# Designing a nanobody against a bacterial glyoxalase-family protein

The target was a bacterial member of the glyoxalase/bleomycin resistance protein/dioxygenase family. Its site mixed aromatic and aliphatic side chains with charged and polar ones, spread over strands and loops. A binder had to cover the greasy surface without stripping water from polar groups and leaving them unpaired.

Target sequence: MGWMDLTVKDAESVRDFYKDVVGWSATGLDMGGYEDFVMMPPGGGDTPAGGICHARGKNADVPPGWMIYITVADLEQSLERVTAMGGKLRGTIRGSATTGRFCFIEDPSGTVCGLYQSGSD

Starting nanobody (VHH): QVQLQESGGGLVQAGGSLRLSCAASGSISSISAMGWYRQAPGKQREFVAISYFVRYDVAGSVKGRFTISRDNAKNTVYLQMNSLEPEDTAVYYCNVFTKGRHYWGQGTQVTVSA

Backbone model:
């Protein structure tokens, strides 16, 4: 399963932008004094469209832009192939064995995405 | 259609530790949010901690003492509570947000004696 989210300074304003422009609806998740948002597509389906989140705390340094998290079977093996194929790791591996581990990479075009390994180490 | 089973509450002396568990059954995934709230007698329910995909946070009042973690293979969220104080006494509720809906557990009592 893949995921995408957008990490911004003012998530409420950006939430409202996407509600108006693409017809998404939003549910707030209480983060302890602020909310991040799970966005749902129009038409009443149960699958979220993505997240709109605040760039604060542990998330202050998530790269800008819509971040796509691509699920991989073996994060270390994928990172070896990233380097071999002209990409690079951006930052460090984060997360845990049970929640899942993730990192950000840059492909040879300079495009940033996330890699995610679900918790099965 | 999500069923939640909480465990791990009890009576503990101040300074002690407890670990709460909440196992979810039904349709949840790694992008479902799982978290903890608590309600002390005569008070409103308050946020304690959340885990949501690769993101997590805890309430400021418990920062450094409580840790949220999650095992996606078991659909289970945990709350490790260390350095417990009498003001942590409350019923602790598991919450799961998935498929546009919040689901609540029945709560587990945590009592911290002086």
């Amino acid at each position: 399963m893949g995921w995408m989210d957008l990490t911004v300074k003012d998530a409420e304003s950006v939430r409202d932008f996407y509600k108006d422009v693409v017809g998404w609806s939003a549910t707030g998740l209480d983060m302890g004094g602020y909310e991040d948002f799970v966005m749902m597509p129009p038409g009443g389906g149960d699958t979220p469209a993505g997240g709109i989140c605040h760039a604060r705390g542990k998330n202050a340094d998530v790269p800008p832009g819509w971040m796509i998290y691509i699920t991989v079977a073996d994060l270390e093996q994928s990172l070896e192939r990233v380097t071999a194929m002209g990409g690079k790791l951006r930052g460090t591996i984060r997360g845990s064995a049970t929640t899942g581990r993730f990192c950000f990479i840059e492909d040879p075009s300079g495009t940033v995405c996330g890699l995610y390994q679900s918790g099965s180490d | 259609q999500v069923q939640l089973q909480e465990s791990g509450g009890g009576l503990v002396q101040a300074g002690g530790s407890l670990r709460l568990s909440c196992a979810a059954s039904g349709s949840i995934s790694s992008i479902s949010a799982m978290g903890w709230y608590r309600q002390a007698p005569g008070k409103q329910r308050e946020f304690v901690a959340i885990s949501y995909f690769v993101r997590y946070d805890v309430a400021g009042s418990v920062k450094g003492r409580f840790t949220i973690s999650r095992d996606n293979a078991k659909n289970t969220v945990y709350l490790q509570m260390n350095s417990l104080e009498p003001e942590d006494t409350a019923v602790y509720y598991c919450n799961v947000f998935t498929k546009g809906r919040h689901y609540w557990g029945q709560g587990t009592q945590v009592t911290v004696s002086a």

All structures and binding effects described here were computed, not measured. Numbering runs sequentially along each chain and follows no antibody scheme. Each trial modified the running best, initially the starting nanobody. Substituted residues always belong to the binder, and the residues they touch to the target.

## Trial 1: Tyr52→Asn

Tyr52, in CDR2, lay against the target's Trp3, Leu29 and Cys53. When Tyr52→Asn was introduced, predicted binding was weakened, and the substitution was dropped. Asparagine reached only Leu29, and hydrogen bonds elsewhere were lost. A short polar amide probably covered these nonpolar strand residues poorly.

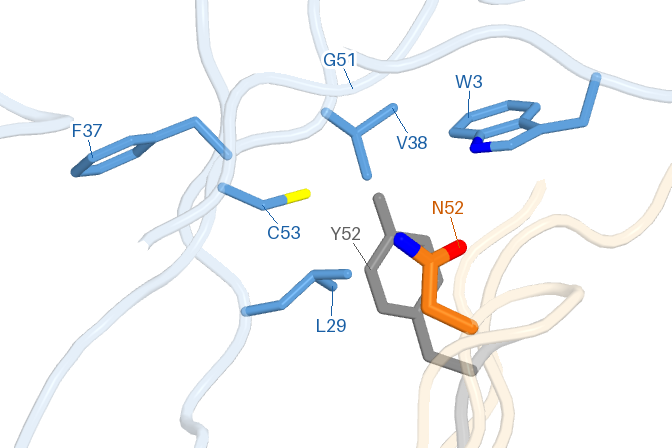
Tyr52→Asn, with the old side chain in gray, the new one in orange and target residues, including Trp3, Leu29 and Cys53, in blue. Dashes in these pictures mark polar contacts in a single prediction; the description keeps to bonds found in a majority of the models.

## Trial 2: Ile31→Tyr/Asp57→Trp

Ile31 in CDR1 touched the target's Met1, Trp3 and Pro48, while Asp57 in CDR2 hydrogen-bonded to Tyr34. The affinity predicted for this pair trailed far behind that of the running best, and neither was kept. Tyr31 met Gly2 and Trp3, bonding to the Gly2 backbone. Trp57 bonded to the Met31 backbone and lay against Met31, Tyr34, Arg56 and Gly57. The added bulk may have fitted badly at either position, but the contacts did not explain the loss.

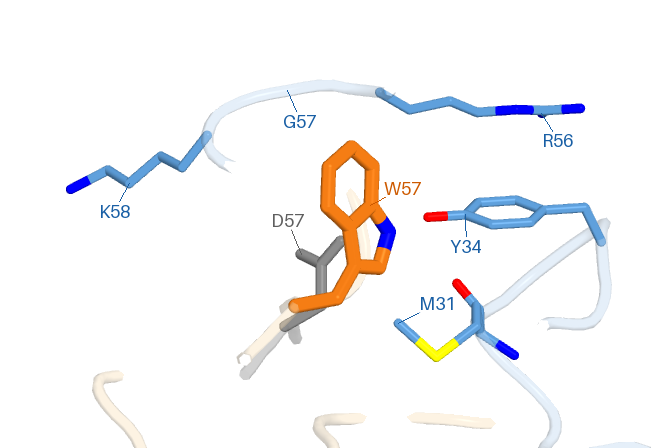
Asp57→Trp with target Met31, Tyr34, Arg56 and Gly57.

## Trial 3: Ser30→Ile

Ser30 in CDR1 only grazed the target's Met1 and Tyr116. The model suggested that Ser30→Ile would make the binder more potent, and this design became the running best. Isoleucine settled against Tyr116, probably burying aromatic surface that the small, polar serine had left exposed.

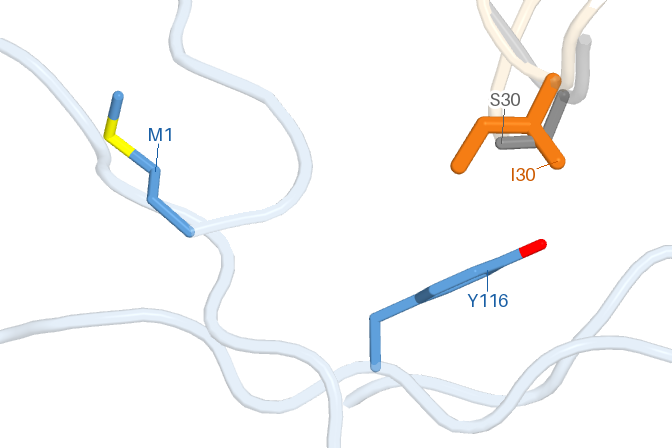
Ser30→Ile with target Met1 and Tyr116.

## Trial 4: Tyr52→Leu

In the new running best, Tyr52 touched the target's Leu29, Met31, Asp36 and Cys53, and hydrogen-bonded to Asp36. The computed call on Tyr52→Leu was worse, so tyrosine stayed. Leucine contacted only Trp3, and the bond from binder Tyr37 to target Asp30 disappeared. Hydrophobicity alone seemed insufficient here without the reach of a broad ring.

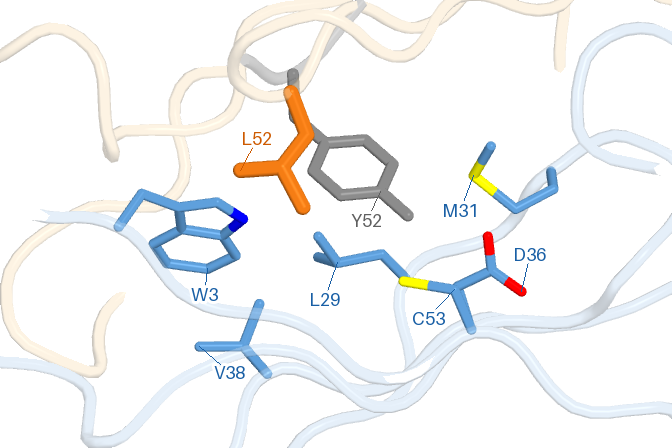
Tyr52→Leu with target Trp3, Leu29, Met31, Asp36 and Cys53.

## Trial 5: Phe53→Leu/Phe97→Trp

Phe53 in CDR2 sat among the target's Trp3, Tyr69 and Tyr116, and Phe97 in CDR3 covered Thr27, Leu29 and Val38. Compared with the running best, this variant showed a large loss of predicted affinity and was discarded. Trp97 kept the same partners, but Leu53 retained only Trp3, and binder Ile30 left target Tyr116. Removing a ring from the aromatic cluster was the likelier cause, although the substitutions were not tested apart.

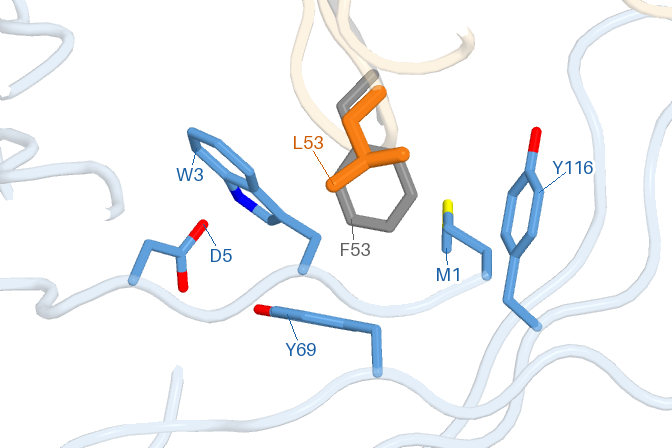
Phe53→Leu with target Trp3, Tyr69 and Tyr116.

## Trial 6: Arg55→His/Lys99→Arg

Arg55 in CDR2 formed a salt bridge with the target's Asp5, hydrogen-bonded to Thr7 and lay along Cys53 and Asn59. Lys99 in CDR3 touched Asp46. When both were replaced, modelled binding was greatly weakened, and the pair was rejected. His55 hydrogen-bonded to Asp5 and Asn59, while Arg99 gained a salt bridge to Asp46. That new ion pair may have been too little to offset the one lost by the shorter, mostly neutral histidine.

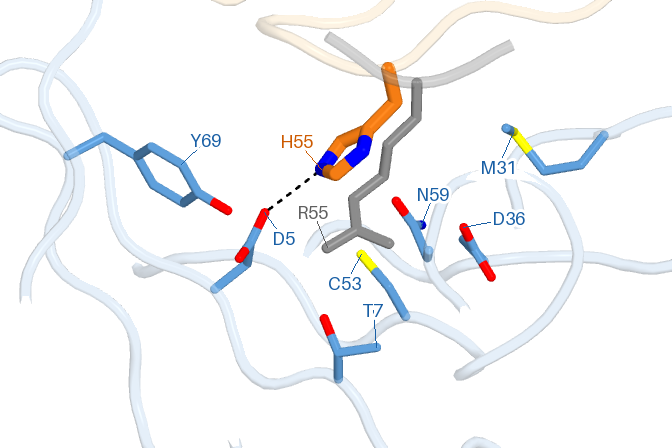
Arg55→His with target Asp5, Thr7, Cys53 and Asn59.

## Trial 7: Ile31→Leu/Tyr52→Arg

Ile31 rested on the target's Trp3 and Pro48, and Tyr52 spanned Leu29, Met31, Asp36 and Cys53. The expected affinity of the variant fell far short of the running best, which stood. Leu31 lost Pro48. Arg52 touched Trp3 and formed a salt bridge with Asp5, but gave up the tyrosine's partners. Trading ring packing for charge plausibly hurt, though Leu31 may have contributed.

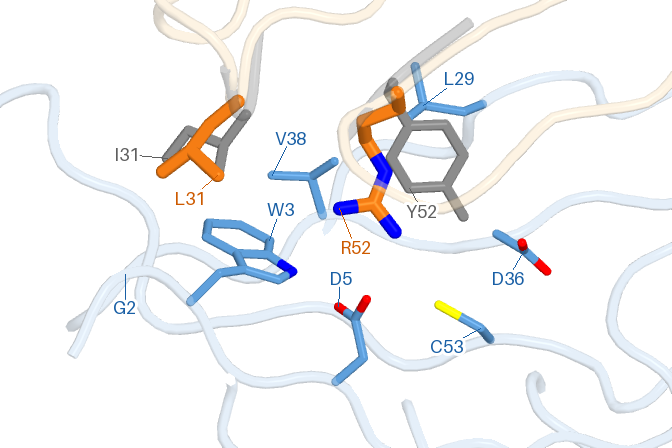
Ile31→Leu/Tyr52→Arg with target Trp3, Asp5, Leu29 and Asp36.

## Trial 8: Tyr56→Arg/Phe97→Pro

Tyr56 in CDR2 lay against the target's Lys58 and hydrogen-bonded to it, while Phe97 covered Thr27, Leu29 and Val38. The pair was predicted to render the binder less potent and was not kept. Arg56 bonded to Thr99 instead, and Pro97 touched only Leu29. The CDR3 backbone gained bonds to target Thr27, but binder Arg70 lost its backbone bonds to target Thr98 and Thr99. Either substitution could have driven this unfavorable exchange.

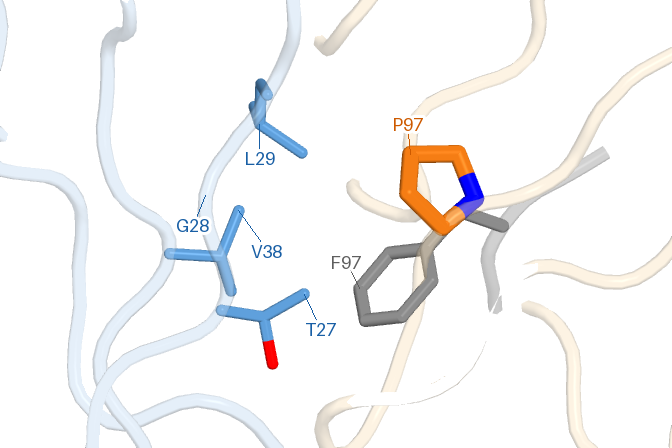
Phe97→Pro with target Thr27, Leu29 and Val38.

## Trial 9: Arg55→Ile

Arg55 paired with the target's Asp5 and also engaged Thr7, Cys53 and Asn59. The predicted verdict on Arg55→Ile was much worse, so arginine stayed. Isoleucine merely brushed Met31 and Asn59, and the neighboring binder residues Tyr56 and Asp57 lost contacts too. This single substitution suggested that the polar patch called for arginine's length, charge and hydrogen-bond donors.

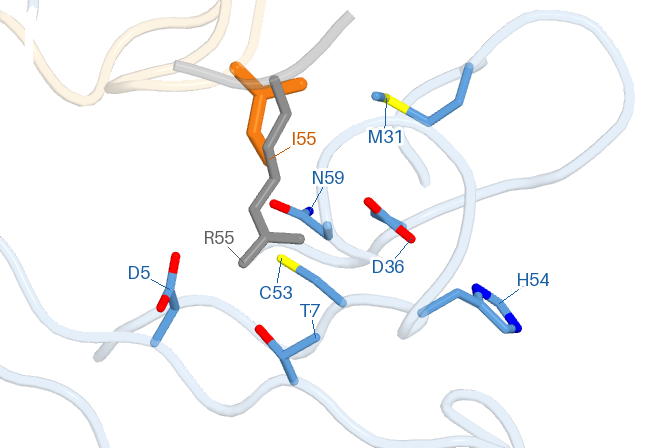
Arg55→Ile with target Asp5, Thr7, Met31 and Asn59.

## Trial 10: Tyr52→Phe/Arg55→Phe

Tyr52 offered the target's Asp36 a hydrogen bond alongside its ring packing, and Arg55 supplied the salt bridge to Asp5. Relative to the running best, the double phenylalanine variant showed a steep drop in computed affinity and was set aside. Phe52 lay on Trp3, Leu29 and Val38, while Phe55 touched only Phe102. Losing arginine could have sufficed, as in trial 9, so the value of the tyrosine hydroxyl remained unclear.

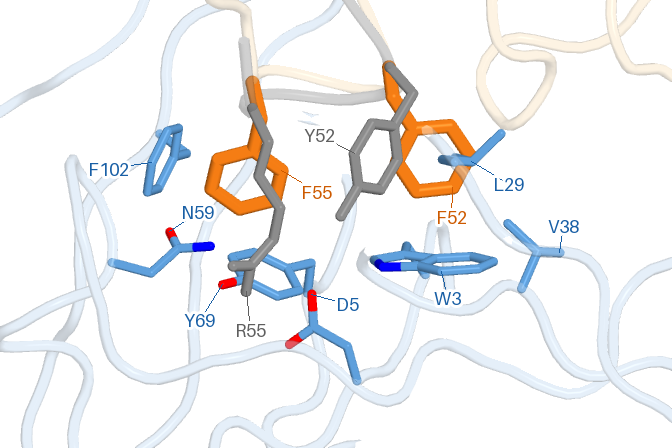
Tyr52→Phe/Arg55→Phe with target Trp3, Asp5, Leu29, Val38 and Phe102.

## Trial 11: Tyr56→Phe

Tyr56 both touched and hydrogen-bonded to the target's Lys58. When Tyr56→Phe was introduced, predicted binding was weakened, and tyrosine was retained. The ring still met Lys58, but the hydrogen bond was gone, as was the backbone bond from binder Arg70 to target Thr99. The hydroxyl apparently mattered while this ring sat beside the lysine.

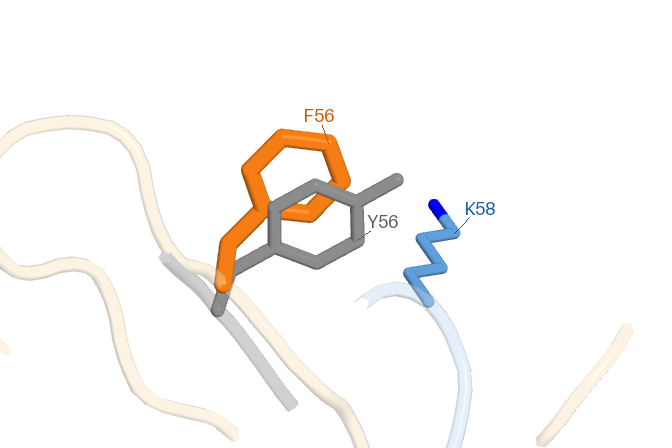
Tyr56→Phe with target Lys58.

## Trial 12: Ile30→Leu

Ile30 rested against the target's Tyr116. The modelled affinity conferred by Ile30→Leu trailed that of the running best, so isoleucine stayed. Leucine touched the same tyrosine, leaving the difference unexplained by contacts. Isoleucine's branch close to the backbone may have given a better fit.

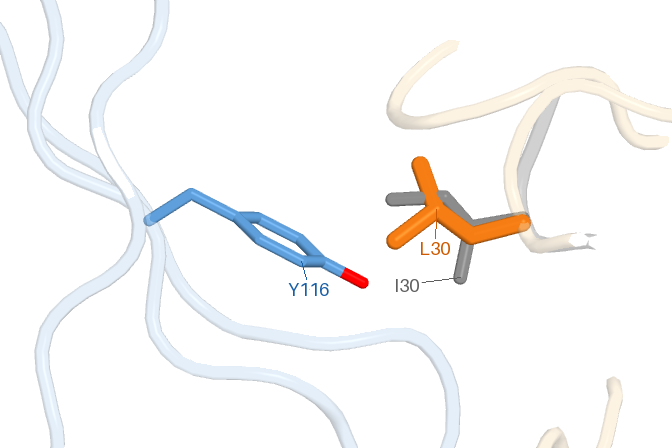
Ile30→Leu with target Tyr116.

## Trial 13: Ile50→Val/Phe53→Ile

Ile50 in CDR2 touched the target's Met31, and Phe53 contacted Trp3, Tyr69 and Tyr116. Together the substitutions were expected to make the binder far less potent, and both were dropped. Val50 kept Met31, but Ile53 held only Trp3. Binder Ile30 and Ile31 also lost target Tyr116 and Trp3, respectively. The echo of trial 5 pointed to a need for a ring at position 53, without isolating it.

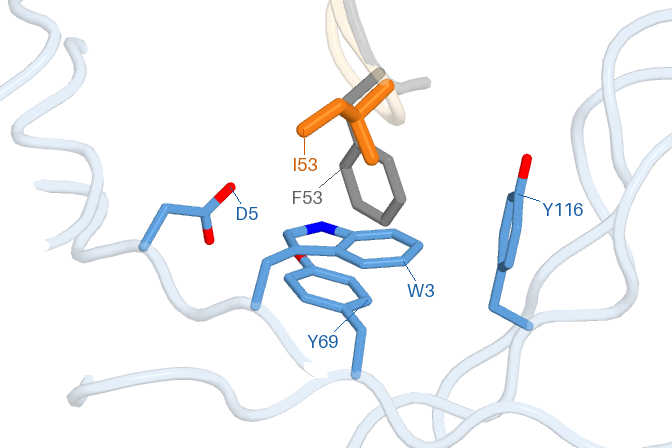
Phe53→Ile with target Trp3, Tyr69 and Tyr116.

## Trial 14: Ser29→Thr/Asp57→Gly

Ser29 in CDR1 had no stable contact with the target, while Asp57 hydrogen-bonded to Tyr34. The computed call on the pair was better, and it became the running best. Thr29 also made no lasting contact, and Gly57 only skimmed Met31. Elsewhere, binder Ile50 gained target Leu29, binder Asn72 settled against target Thr99, and binder Tyr56 shifted from target Lys58 toward Thr99. Glycine may have let CDR2 reseat, but an indirect effect of Thr29 could not be excluded.

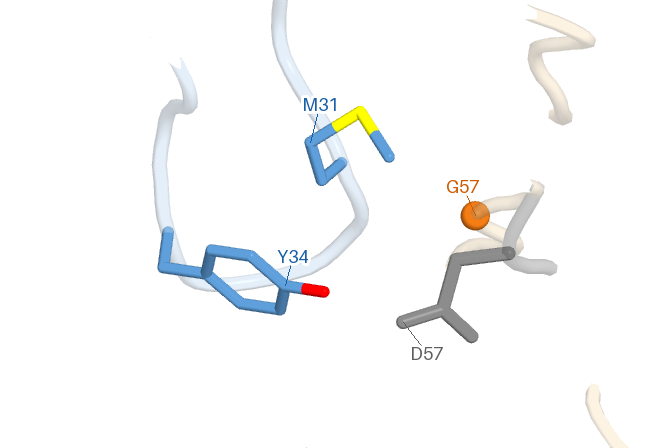
Asp57→Gly with target Met31 and Tyr34.

## Trial 15: Tyr52→Trp/Val54→Ile

Tyr52 now touched the target's Leu29 and Val38, while Val54 in CDR2 met Phe102 and Tyr116. Compared with the running best, the variant showed a gain in predicted affinity and replaced it. Trp52 spread across Trp3, Leu29, Asp36, Val38, Gly51 and Cys53, and Ile54 lay against Tyr69 and Phe102. The broad indole probably covered the strand surface more fully, consistent with the losses from smaller residues there, though Ile54 may have shared the credit.

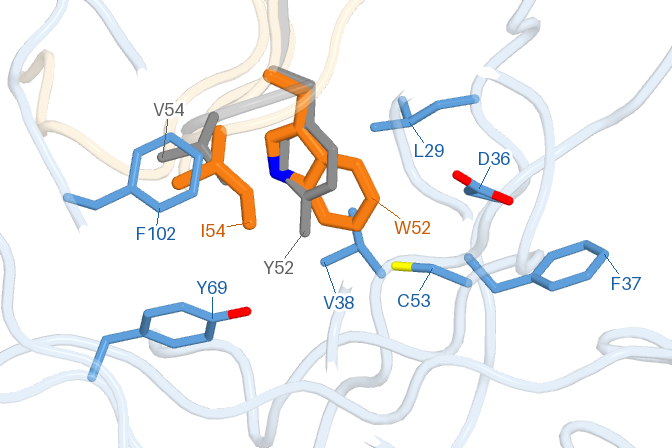
Tyr52→Trp/Val54→Ile with target Leu29, Asp36, Val38, Cys53, Tyr69 and Phe102.

## Trial 16: Tyr56→Asn/Phe97→Val

By now Tyr56 only brushed the target's Met31 and Lys58, while Phe97 still covered Thr27, Leu29 and Val38. When this pair was introduced, predicted binding was essentially unchanged, and the running best stood. Asn56 grazed Met31, and Val97 kept only Leu29. New bonds from binder Gly100 and His102 to target Thr27 and Gly28 may have offset the lost packing. Tyr56 probably mattered less than in trial 11, having already lost its bond to Lys58.

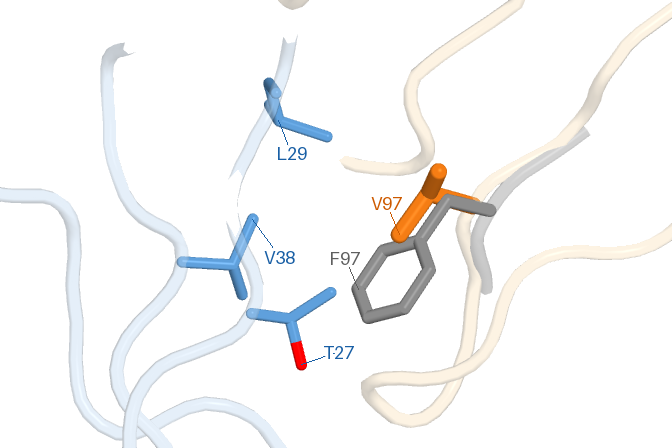
Phe97→Val with target Thr27, Leu29 and Val38.

## Trial 17: Lys99→Gly

Lys99 touched the target's Asp46 without forming a salt bridge. The computed affinity with Lys99→Gly roughly equalled that of the running best, so lysine was left in place. Glycine hardly reached Asp46, suggesting that this loop contact contributed little.

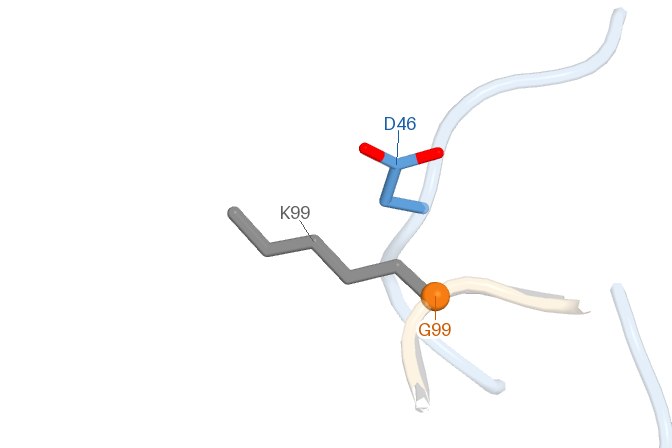
Lys99→Gly with target Asp46.

## The best design

The best design came from trial 15 and carried Ser29→Thr/Ser30→Ile/Tyr52→Trp/Val54→Ile/Asp57→Gly. It was predicted to bind far better than the starting nanobody, with a confidently modelled interface.

Final sequence: QVQLQESGGGLVQAGGSLRLSCAASGSITIISAMGWYRQAPGKQREFVAISWFIRYGVAGSVKGRFTISRDNAKNTVYLQMNSLEPEDTAVYYCNVFTKGRHYWGQGTQVTVSA

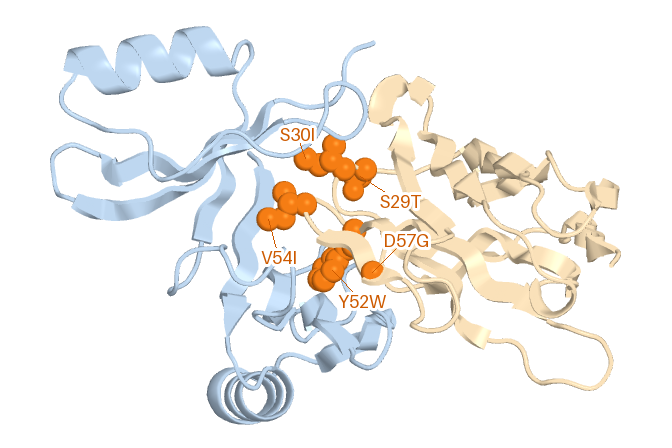
The final complex, with the target in pale blue, the binder in pale orange and side chains that differ from the start as orange spheres.

## What the target wants from a binder

The predictions favored an interface centered on CDR2. Binder position 52 suited a broad aromatic over the target strands around Trp3, Leu29 and Val38. Position 53 appeared to need a ring among target Trp3, Tyr69 and Tyr116, with an aliphatic neighbor at 54 against Tyr69 and Phe102. Position 55 called for arginine, paired with target Asp5 and Thr7.

Around this core, the models preferred isoleucine at binder position 30, against target Tyr116, and accepted glycine at 57, introduced together with Thr29. Binder Ile31, Phe47 and Ile50 added nonpolar contacts, while framework residues 70 to 72 held the target's Thr98–Thr99 loop. Position 99 was tolerant, as were 56 and 97 when changed together in the best design.

The predictions argued against small side chains at 52, aliphatic ones at 53 and every tested replacement of Arg55. New salt bridges did not rescue designs that gave up these core contacts.